Scientist: The target is a glutaredoxin from Actinomycetes, with this sequence: MSPIFRRTDRRTEKKAPQDRLVTLIGKPGCHLCDDARAVIERVCGELGATWEEKDITQDEELYRKYWEQIPVVLVDGAQHDFWRVAEDRLRRALTD

The starting design is a 71-residue minibinder: SEEEREKIVEEMHKEMEPIYEALEAIKAAQKAAGSPDALTDDDIKRIMEKFYKQARERVRRKVREELRAAQ

Modelled complex:
């Protein structure tokens, strides 16, 4: 492989944004959940990342874990933020 | 109860929103001034977690007292 086409390999297991998953944990009627959703839709739309939403009223384990902190945002299953998601923080988490 | 939990979440959001807005404004002002010590998003997260822990105890007590007084 020529140096021009060599991938930069620094022993990182970085995923492309298209392969990342953002999870919003919230519930219906939650105003801050709506605000977080807007940020996630915008950032994921820009980067091509996938996002999903989970409803704590439909899952007793999620409810017990998160009811007091909703909205909670996960990136690839790891907790990234709660209540508010900063657009720049989320974008950085998805591109690092 | 469900009523208690909903009141706790609502009151927590009221308590924490202005704090987040103030921290974001401070960060923006520091960045505009070119400060090398500007708040980072990680700093804001840590500060928000601290305020959350402090507010949680206060809010739970307030809601419980209000519900007890309504009896």
């Amino acid at each position: 492989m020529s140096p021009i086409f060599r991938r930069t390999d620094r022993r990182t297991e970085k995923k492309a944004p298209q392969d990342r998953l953002v999870t919003l944990i919230g519930k219906p009627g939650c105003h801050l959940c709506d605000d977080a959703r807007a940020v996630i839709e915008r950032v994921c739309g820009e980067l091509g990342a996938t996002w999903e939403e989970k409803d704590i009223t439909q899952d007793e384990e999620l409810y017990r874990k998160y009811w007091e902190q909703i909205p909670v945002v996960l990136v690839d299953g790891a907790q990234h933020d709660f209540w508010r998601v900063a657009e720049d923080r989320l974008r950085r988490a998805l591109t690092d | 109860s469900e009523e208690e939990r909903e009141k706790i979440v609502e009151e927590m959001h009221k308590e924490m929103e202005p704090i987040y807005e103030a921290l974001e404004a401070i960060k923006a002002a520091q960045k505009a001034a070119g400060s090398p010590d500007a708040l980072t998003d990680d700093d804001i997260k840590r500060i928000m977690e601290k305020f959350y822990k402090q507010a949680r105890e206060r809010v739970r007590r307030k809601v419980r007292e209000e519900l007890r007084a309504a009896q």

Where do they meet?

Colleague: The binder's first helix lies against the target's Tyr63, Trp67, Leu32, Trp83 and Arg84. Its second helix meets the target's Glu68, Gln69, Phe82 and Arg89. All the structures and binding effects here are computed, and none is measured.

Scientist: What happens in the first round, with valine in place of the binder's His13, on helix 1?

Colleague: Computed binding goes down. The histidine rests against the target's Leu32 and Trp83 and hydrogen-bonds to the backbone of Ile70. Valine is shorter and has no polar side-chain atoms, but the prediction gives no reliable pose, so its contacts are unknown. His13 stays.

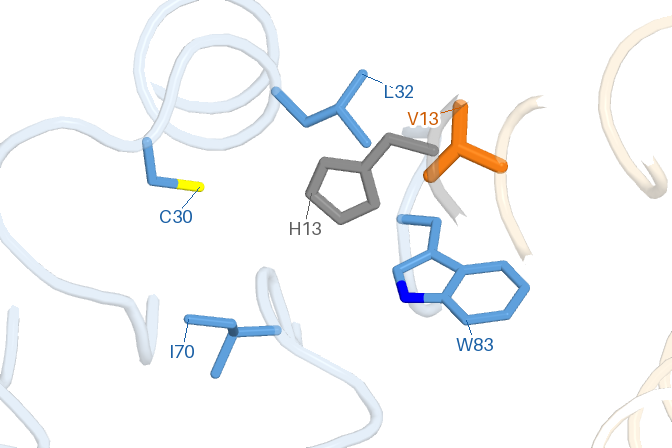
Valine in place of His13 near the target's Leu32, Ile70 and Trp83, with the old side chain gray, the new one orange and target residues blue. Only one of the repeated predictions is pictured each time, with dashes for its possible hydrogen bonds; the text goes by what most predictions agree on, which may be fewer bonds.

Scientist: And histidine in place of Asp41, on the binder's helix 2?

Colleague: Computed binding holds steady. The change removes a negative charge near the target's Asp88, keeps the contact with Arg89 and adds one with Ala86. That repulsion apparently costs little, and Asp41 remains.

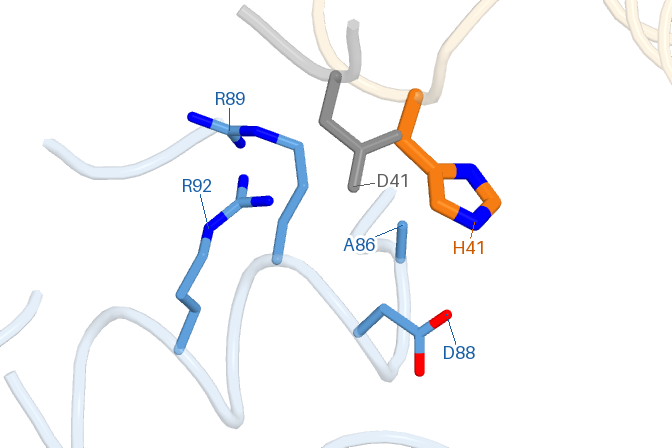
Histidine in place of Asp41, beside the target's Ala86, Asp88 and Arg89.

Scientist: What about aspartate in place of Glu21 on helix 1, with glutamate for Asp41 and threonine for Arg56 on helix 2?

Colleague: Computed binding is about the same. Asp21 forms a new salt bridge with the target's Arg84, while Glu41 still sits near the like-charged Asp88. The short threonine gives up arginine's salt bridge to the target's Glu68. Gains and losses may cancel, and none of these mutations is kept.

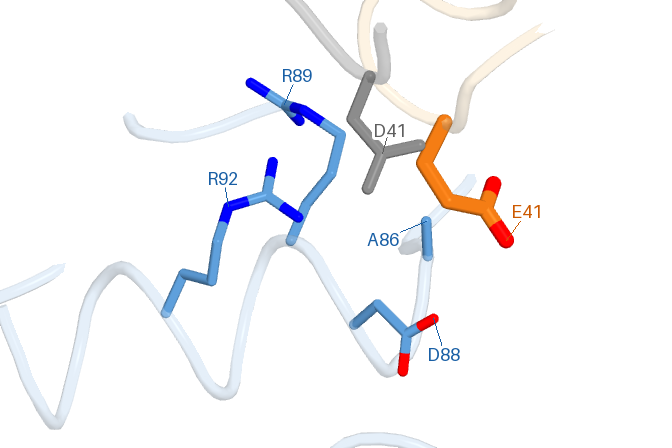
Glutamate in place of Asp41, with the target's Ala86, Asp88 and Arg89.

Scientist: How does methionine in place of Glu17, on helix 1, fare?

Colleague: Computed binding goes up sharply. Glutamate makes a salt bridge with the target's Arg84, whereas methionine settles against Leu32, Trp83 and Arg84 together. Covering that largely nonpolar patch with a flexible, greasy side chain seems worth more than the charge pair. This becomes the best design so far.

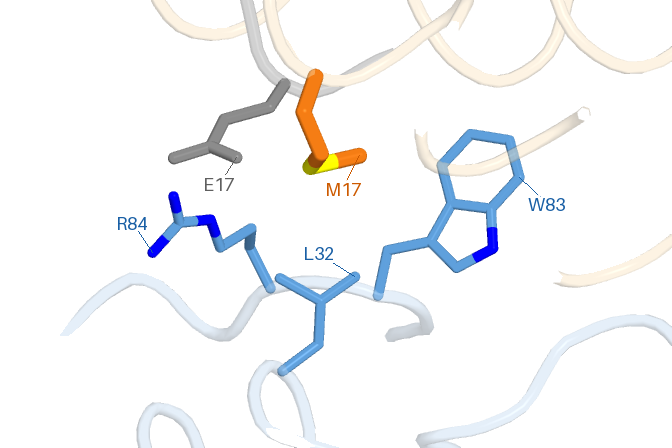
Methionine in place of Glu17, among the target's Leu32, Trp83 and Arg84.

Scientist: Building on that, what does isoleucine in place of Arg60 do on helix 2?

Colleague: It sends computed binding far down. Arginine forms a salt bridge with the target's Glu68, while isoleucine finds no lasting contact. The position probably needs a long side chain with a polar end to reach that carboxylate. Arg60 is retained.

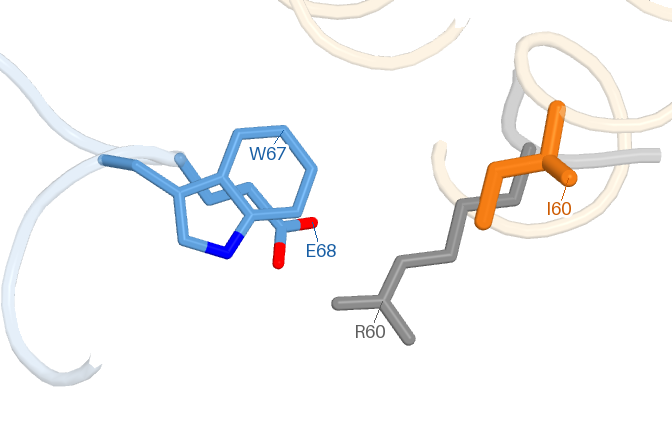
Isoleucine in place of Arg60, near the target's Trp67 and Glu68.

Scientist: Suppose histidine goes in place of Lys45, also on helix 2?

Colleague: Computed binding goes up. Lysine touches the target's Asp81 but holds its positive charge close to Arg89. Histidine still touches both, hydrogen-bonds to Asp81 and also reaches Phe82. A mostly neutral ring plausibly eases the repulsion and fits more closely. His45 joins Met17 in the best design so far.

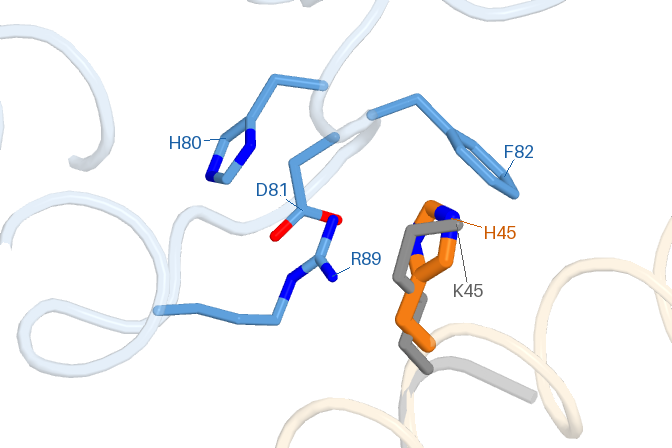
Histidine in place of Lys45, with the target's Asp81, Phe82 and Arg89.

Scientist: And glutamine in place of Arg5, near the start of helix 1?

Colleague: There is no real change in computed binding. Both side chains lie against the target's Tyr63 and Trp67, and glutamine adds a hydrogen bond to Tyr63. The positive charge looks dispensable, but the mutation is not carried forward from this round.

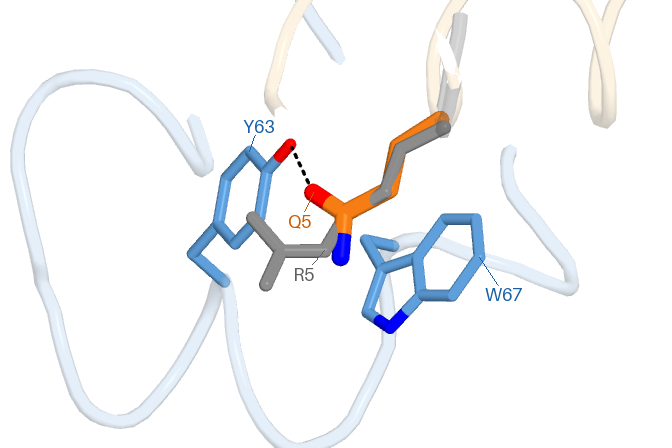
Glutamine in place of Arg5, against the target's Tyr63 and Trp67.

Scientist: What comes of isoleucine in place of Tyr52, in helix 2?

Colleague: Computed binding goes down steeply. In the best design so far, this tyrosine touches the target's Glu68, Gln69, Phe82 and Trp83 and hydrogen-bonds to Glu68. Isoleucine keeps only the packing with Glu68 and Trp83, and the binder's Met12 and His13 lose touch with Trp83 too. The larger ring likely helps seat the whole binder, and it stays.

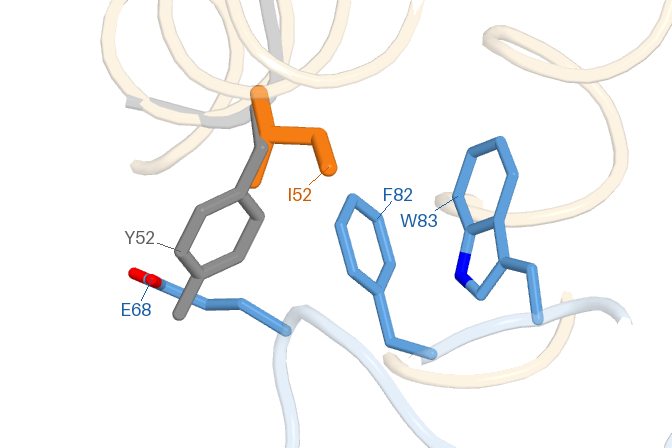
Isoleucine in place of Tyr52, with the old binder laid onto the new pose beside the target's Glu68, Phe82 and Trp83.

Scientist: Take lysine in place of Tyr20 on helix 1, plus lysine for Glu49 and phenylalanine for Tyr52 on helix 2. What then?

Colleague: Again computed binding goes a long way down. Lys20 trades packing against the target's Arg84 for a hydrogen bond to its backbone, and Lys49 still touches Phe82. Phe52 keeps tyrosine's packing but lacks the hydroxyl that bonds to the target's Glu68. That loss could matter, as could adding positive charge near the target's arginines, but this round cannot separate them. All are discarded.

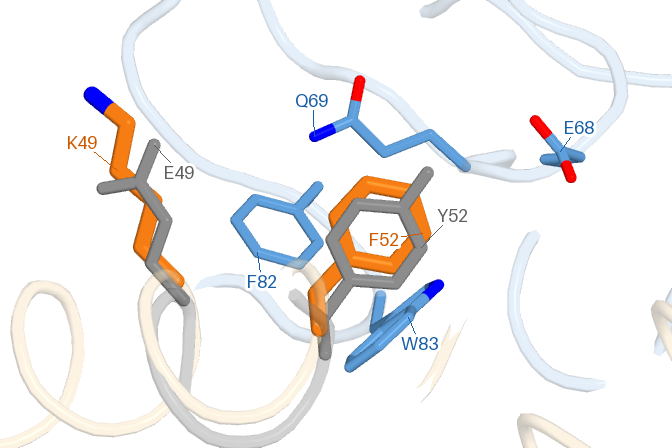
Phenylalanine in place of Tyr52 and lysine in place of Glu49, with the target's Glu68, Gln69, Phe82 and Trp83.

Scientist: How about phenylalanine in place of His13?

Colleague: Computed binding goes down. Phenylalanine touches the target's Leu32 but loses Trp83 and the hydrogen bond to Ile70's backbone. The binder's Tyr52 also loses its bond to the target's Glu68. Taken with valine, this suggests that histidine's compact, polar ring fits better than a purely nonpolar group. His13 remains.

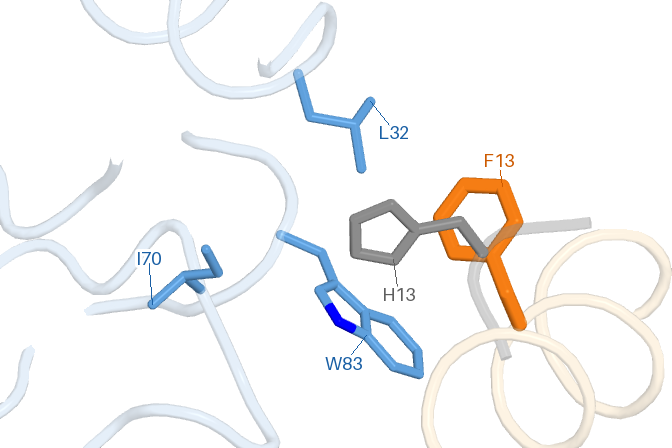
Phenylalanine in place of His13, near the target's Leu32, Ile70 and Trp83.

Scientist: And next door, isoleucine in place of Met12?

Colleague: That leaves computed binding roughly level. Isoleucine keeps methionine's contact with the target's Trp83 and adds Glu68, so either nonpolar side chain seems adequate. The binder's His13 switches its hydrogen bond from the target's Ile70 to Trp83, suggesting that either partner will do. Met12 stays.

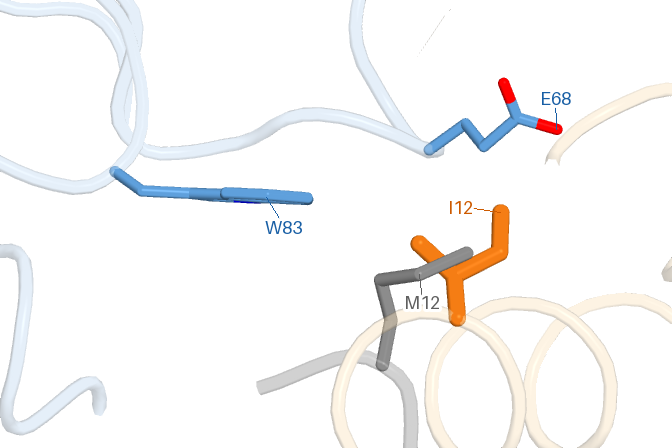
Isoleucine in place of Met12, beside the target's Glu68 and Trp83.

Scientist: What if helix 1 takes leucine in place of Arg5 and isoleucine in place of both Met12 and His13?

Colleague: Computed binding goes down by a lot. Leu5 holds the target's Trp67 but loses Tyr63. Both isoleucines touch Trp83, but Ile13 has neither histidine's hydrogen bond nor its contact with Leu32. Since Ile12 alone is tolerated, suspicion falls on the other mutations, though neither is isolated. The set is dropped.

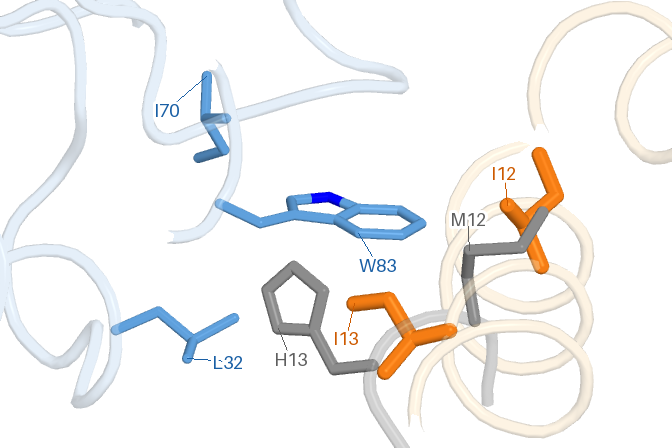
Isoleucines in place of His13 and Met12, with the target's Leu32, Ile70 and Trp83.

Scientist: What does leucine in place of Tyr20 do by itself?

Colleague: Computed binding hardly moves. Leucine leans on the target's Arg84 as tyrosine does, and the binder's Glu24 picks up a salt bridge to that arginine. An aromatic ring appears optional here, though Tyr20 is kept.

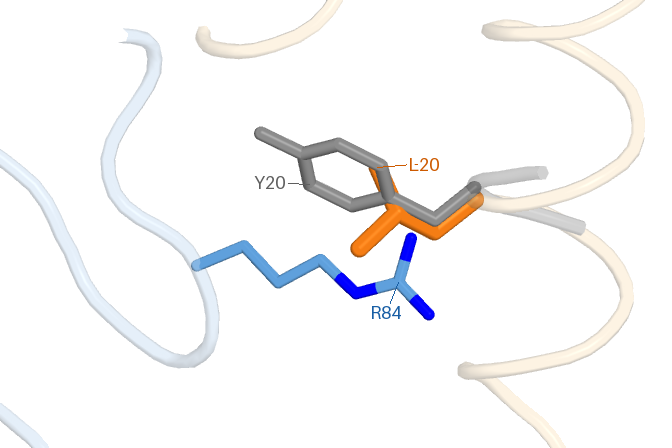
Leucine in place of Tyr20, against the target's Arg84.

Scientist: And tyrosine in place of Arg60?

Colleague: Computed binding is essentially unchanged. Tyrosine replaces the salt bridge to the target's Glu68 with a hydrogen bond, and rests against both Glu68 and Trp67. Set beside isoleucine, this implies that reaching Glu68 with a polar group matters more than carrying a charge. Arg60 stays.

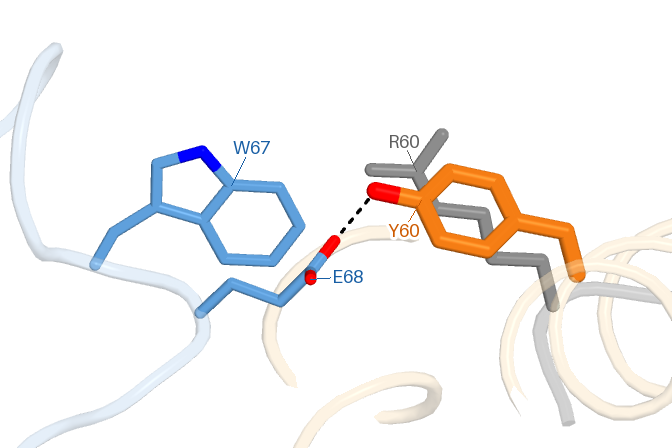
Tyrosine in place of Arg60, with the target's Trp67 and Glu68.

Scientist: What about lysine in place of Arg5, together with phenylalanine for Met48 and leucine for Arg56 on helix 2?

Colleague: Computed binding goes down heavily. Lys5 keeps the contacts with the target's Tyr63 and Trp67, and Phe48 adds Phe82 to methionine's contact with Trp83. Leu56 loses the salt bridge and only grazes the target's Glu68. Yet that bridge also disappears in the threonine round without a net cost, so the contacts do not single out a cause. None is kept.

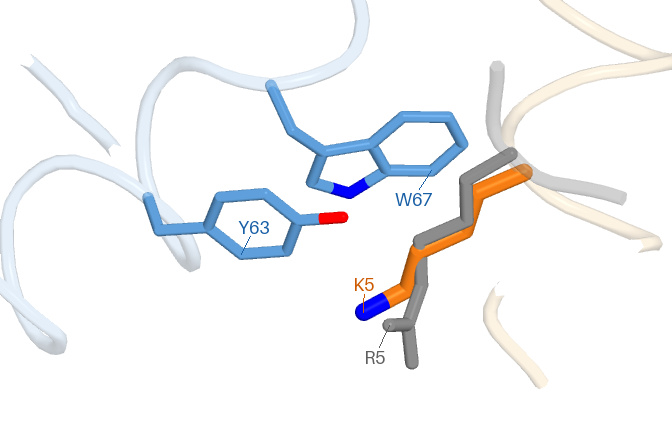
Lysine in place of Arg5, beside the target's Tyr63 and Trp67.

Scientist: How do glutamine in place of Arg5, phenylalanine in place of Met17 and tyrosine in place of Glu49 do together?

Colleague: Computed binding goes up. Gln5 again hydrogen-bonds to the target's Tyr63. Phe17 covers Leu32 and Trp83 but lets go of Arg84, and Tyr49 lies against Phe82, as glutamate does. Glutamine alone makes little difference, so the new rings may suit these nonpolar surfaces better, but neither can be credited individually. All three enter the best design so far.

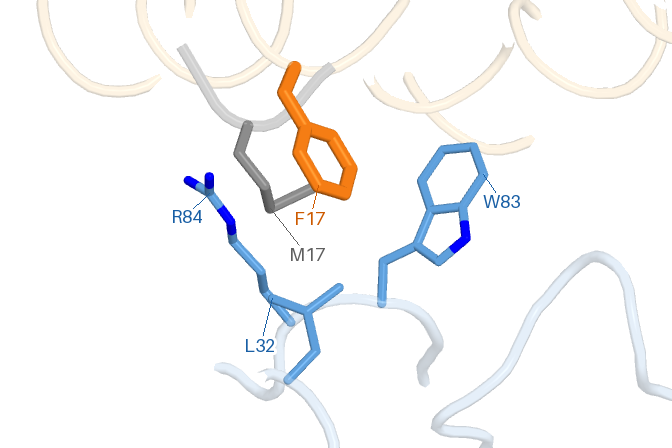
Phenylalanine in place of Met17, with the target's Leu32, Trp83 and Arg84.

Scientist: And alanine in place of Phe51, on helix 2?

Colleague: Computed binding stays about where it is. Neither side chain makes a persistent contact with the target, which probably explains why removing the ring matters so little. Phe51 remains.

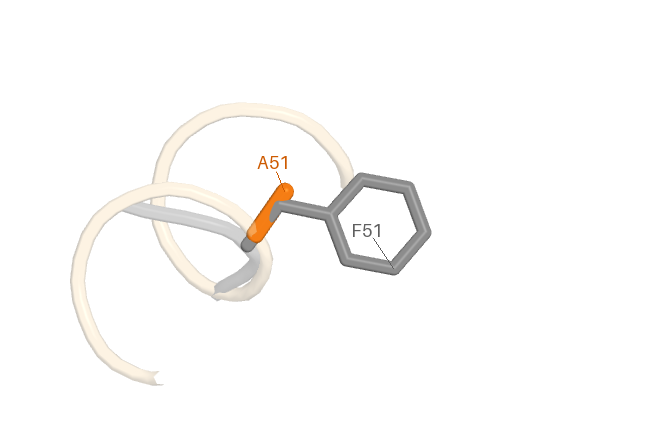
Alanine in place of Phe51, with no target residue close enough to be drawn.

Scientist: Which design comes out best overall?

Colleague: The one carrying Gln5, Phe17, His45 and Tyr49. Its computed binding is far above that of the starting design, and its interface is predicted with confidence. Its sequence is: SEEEQEKIVEEMHKEMFPIYEALEAIKAAQKAAGSPDALTDDDIHRIMYKFYKQARERVRRKVREELRAAQ

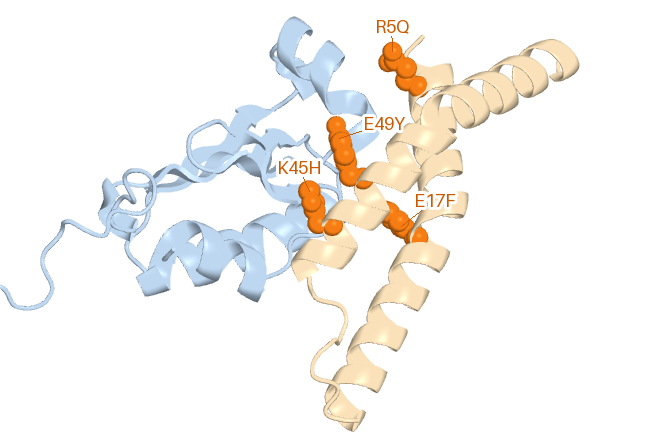
The whole final complex, with the target pale blue, the binder pale orange and the side chains that differ from the start as orange spheres.

Scientist: So what does this target want from a binder?

Colleague: The predictions favor nonpolar cover around the target's Trp83 and Leu32, from methionine or phenylalanine at binder position 17, alongside Met12 and Met16. They favor histidine at 13, where it can hydrogen-bond, and at 45, beside the target's Asp81, Phe82 and Arg89. Position 52 does best with tyrosine, which spans the target's Glu68, Phe82 and Trp83, and position 60 with a long, polar-tipped side chain that reaches Glu68. In the best design, Gln5, Ile8 and Val9 also cover the target's Trp67, and Tyr49 meets Phe82. Positions 12, 20, 41 and 51 allow some variation.

The predictions argue against glutamate at 17, lysine at 45 beside the target's Arg89, purely nonpolar replacements for His13, and short, branched side chains such as isoleucine at 52 or 60.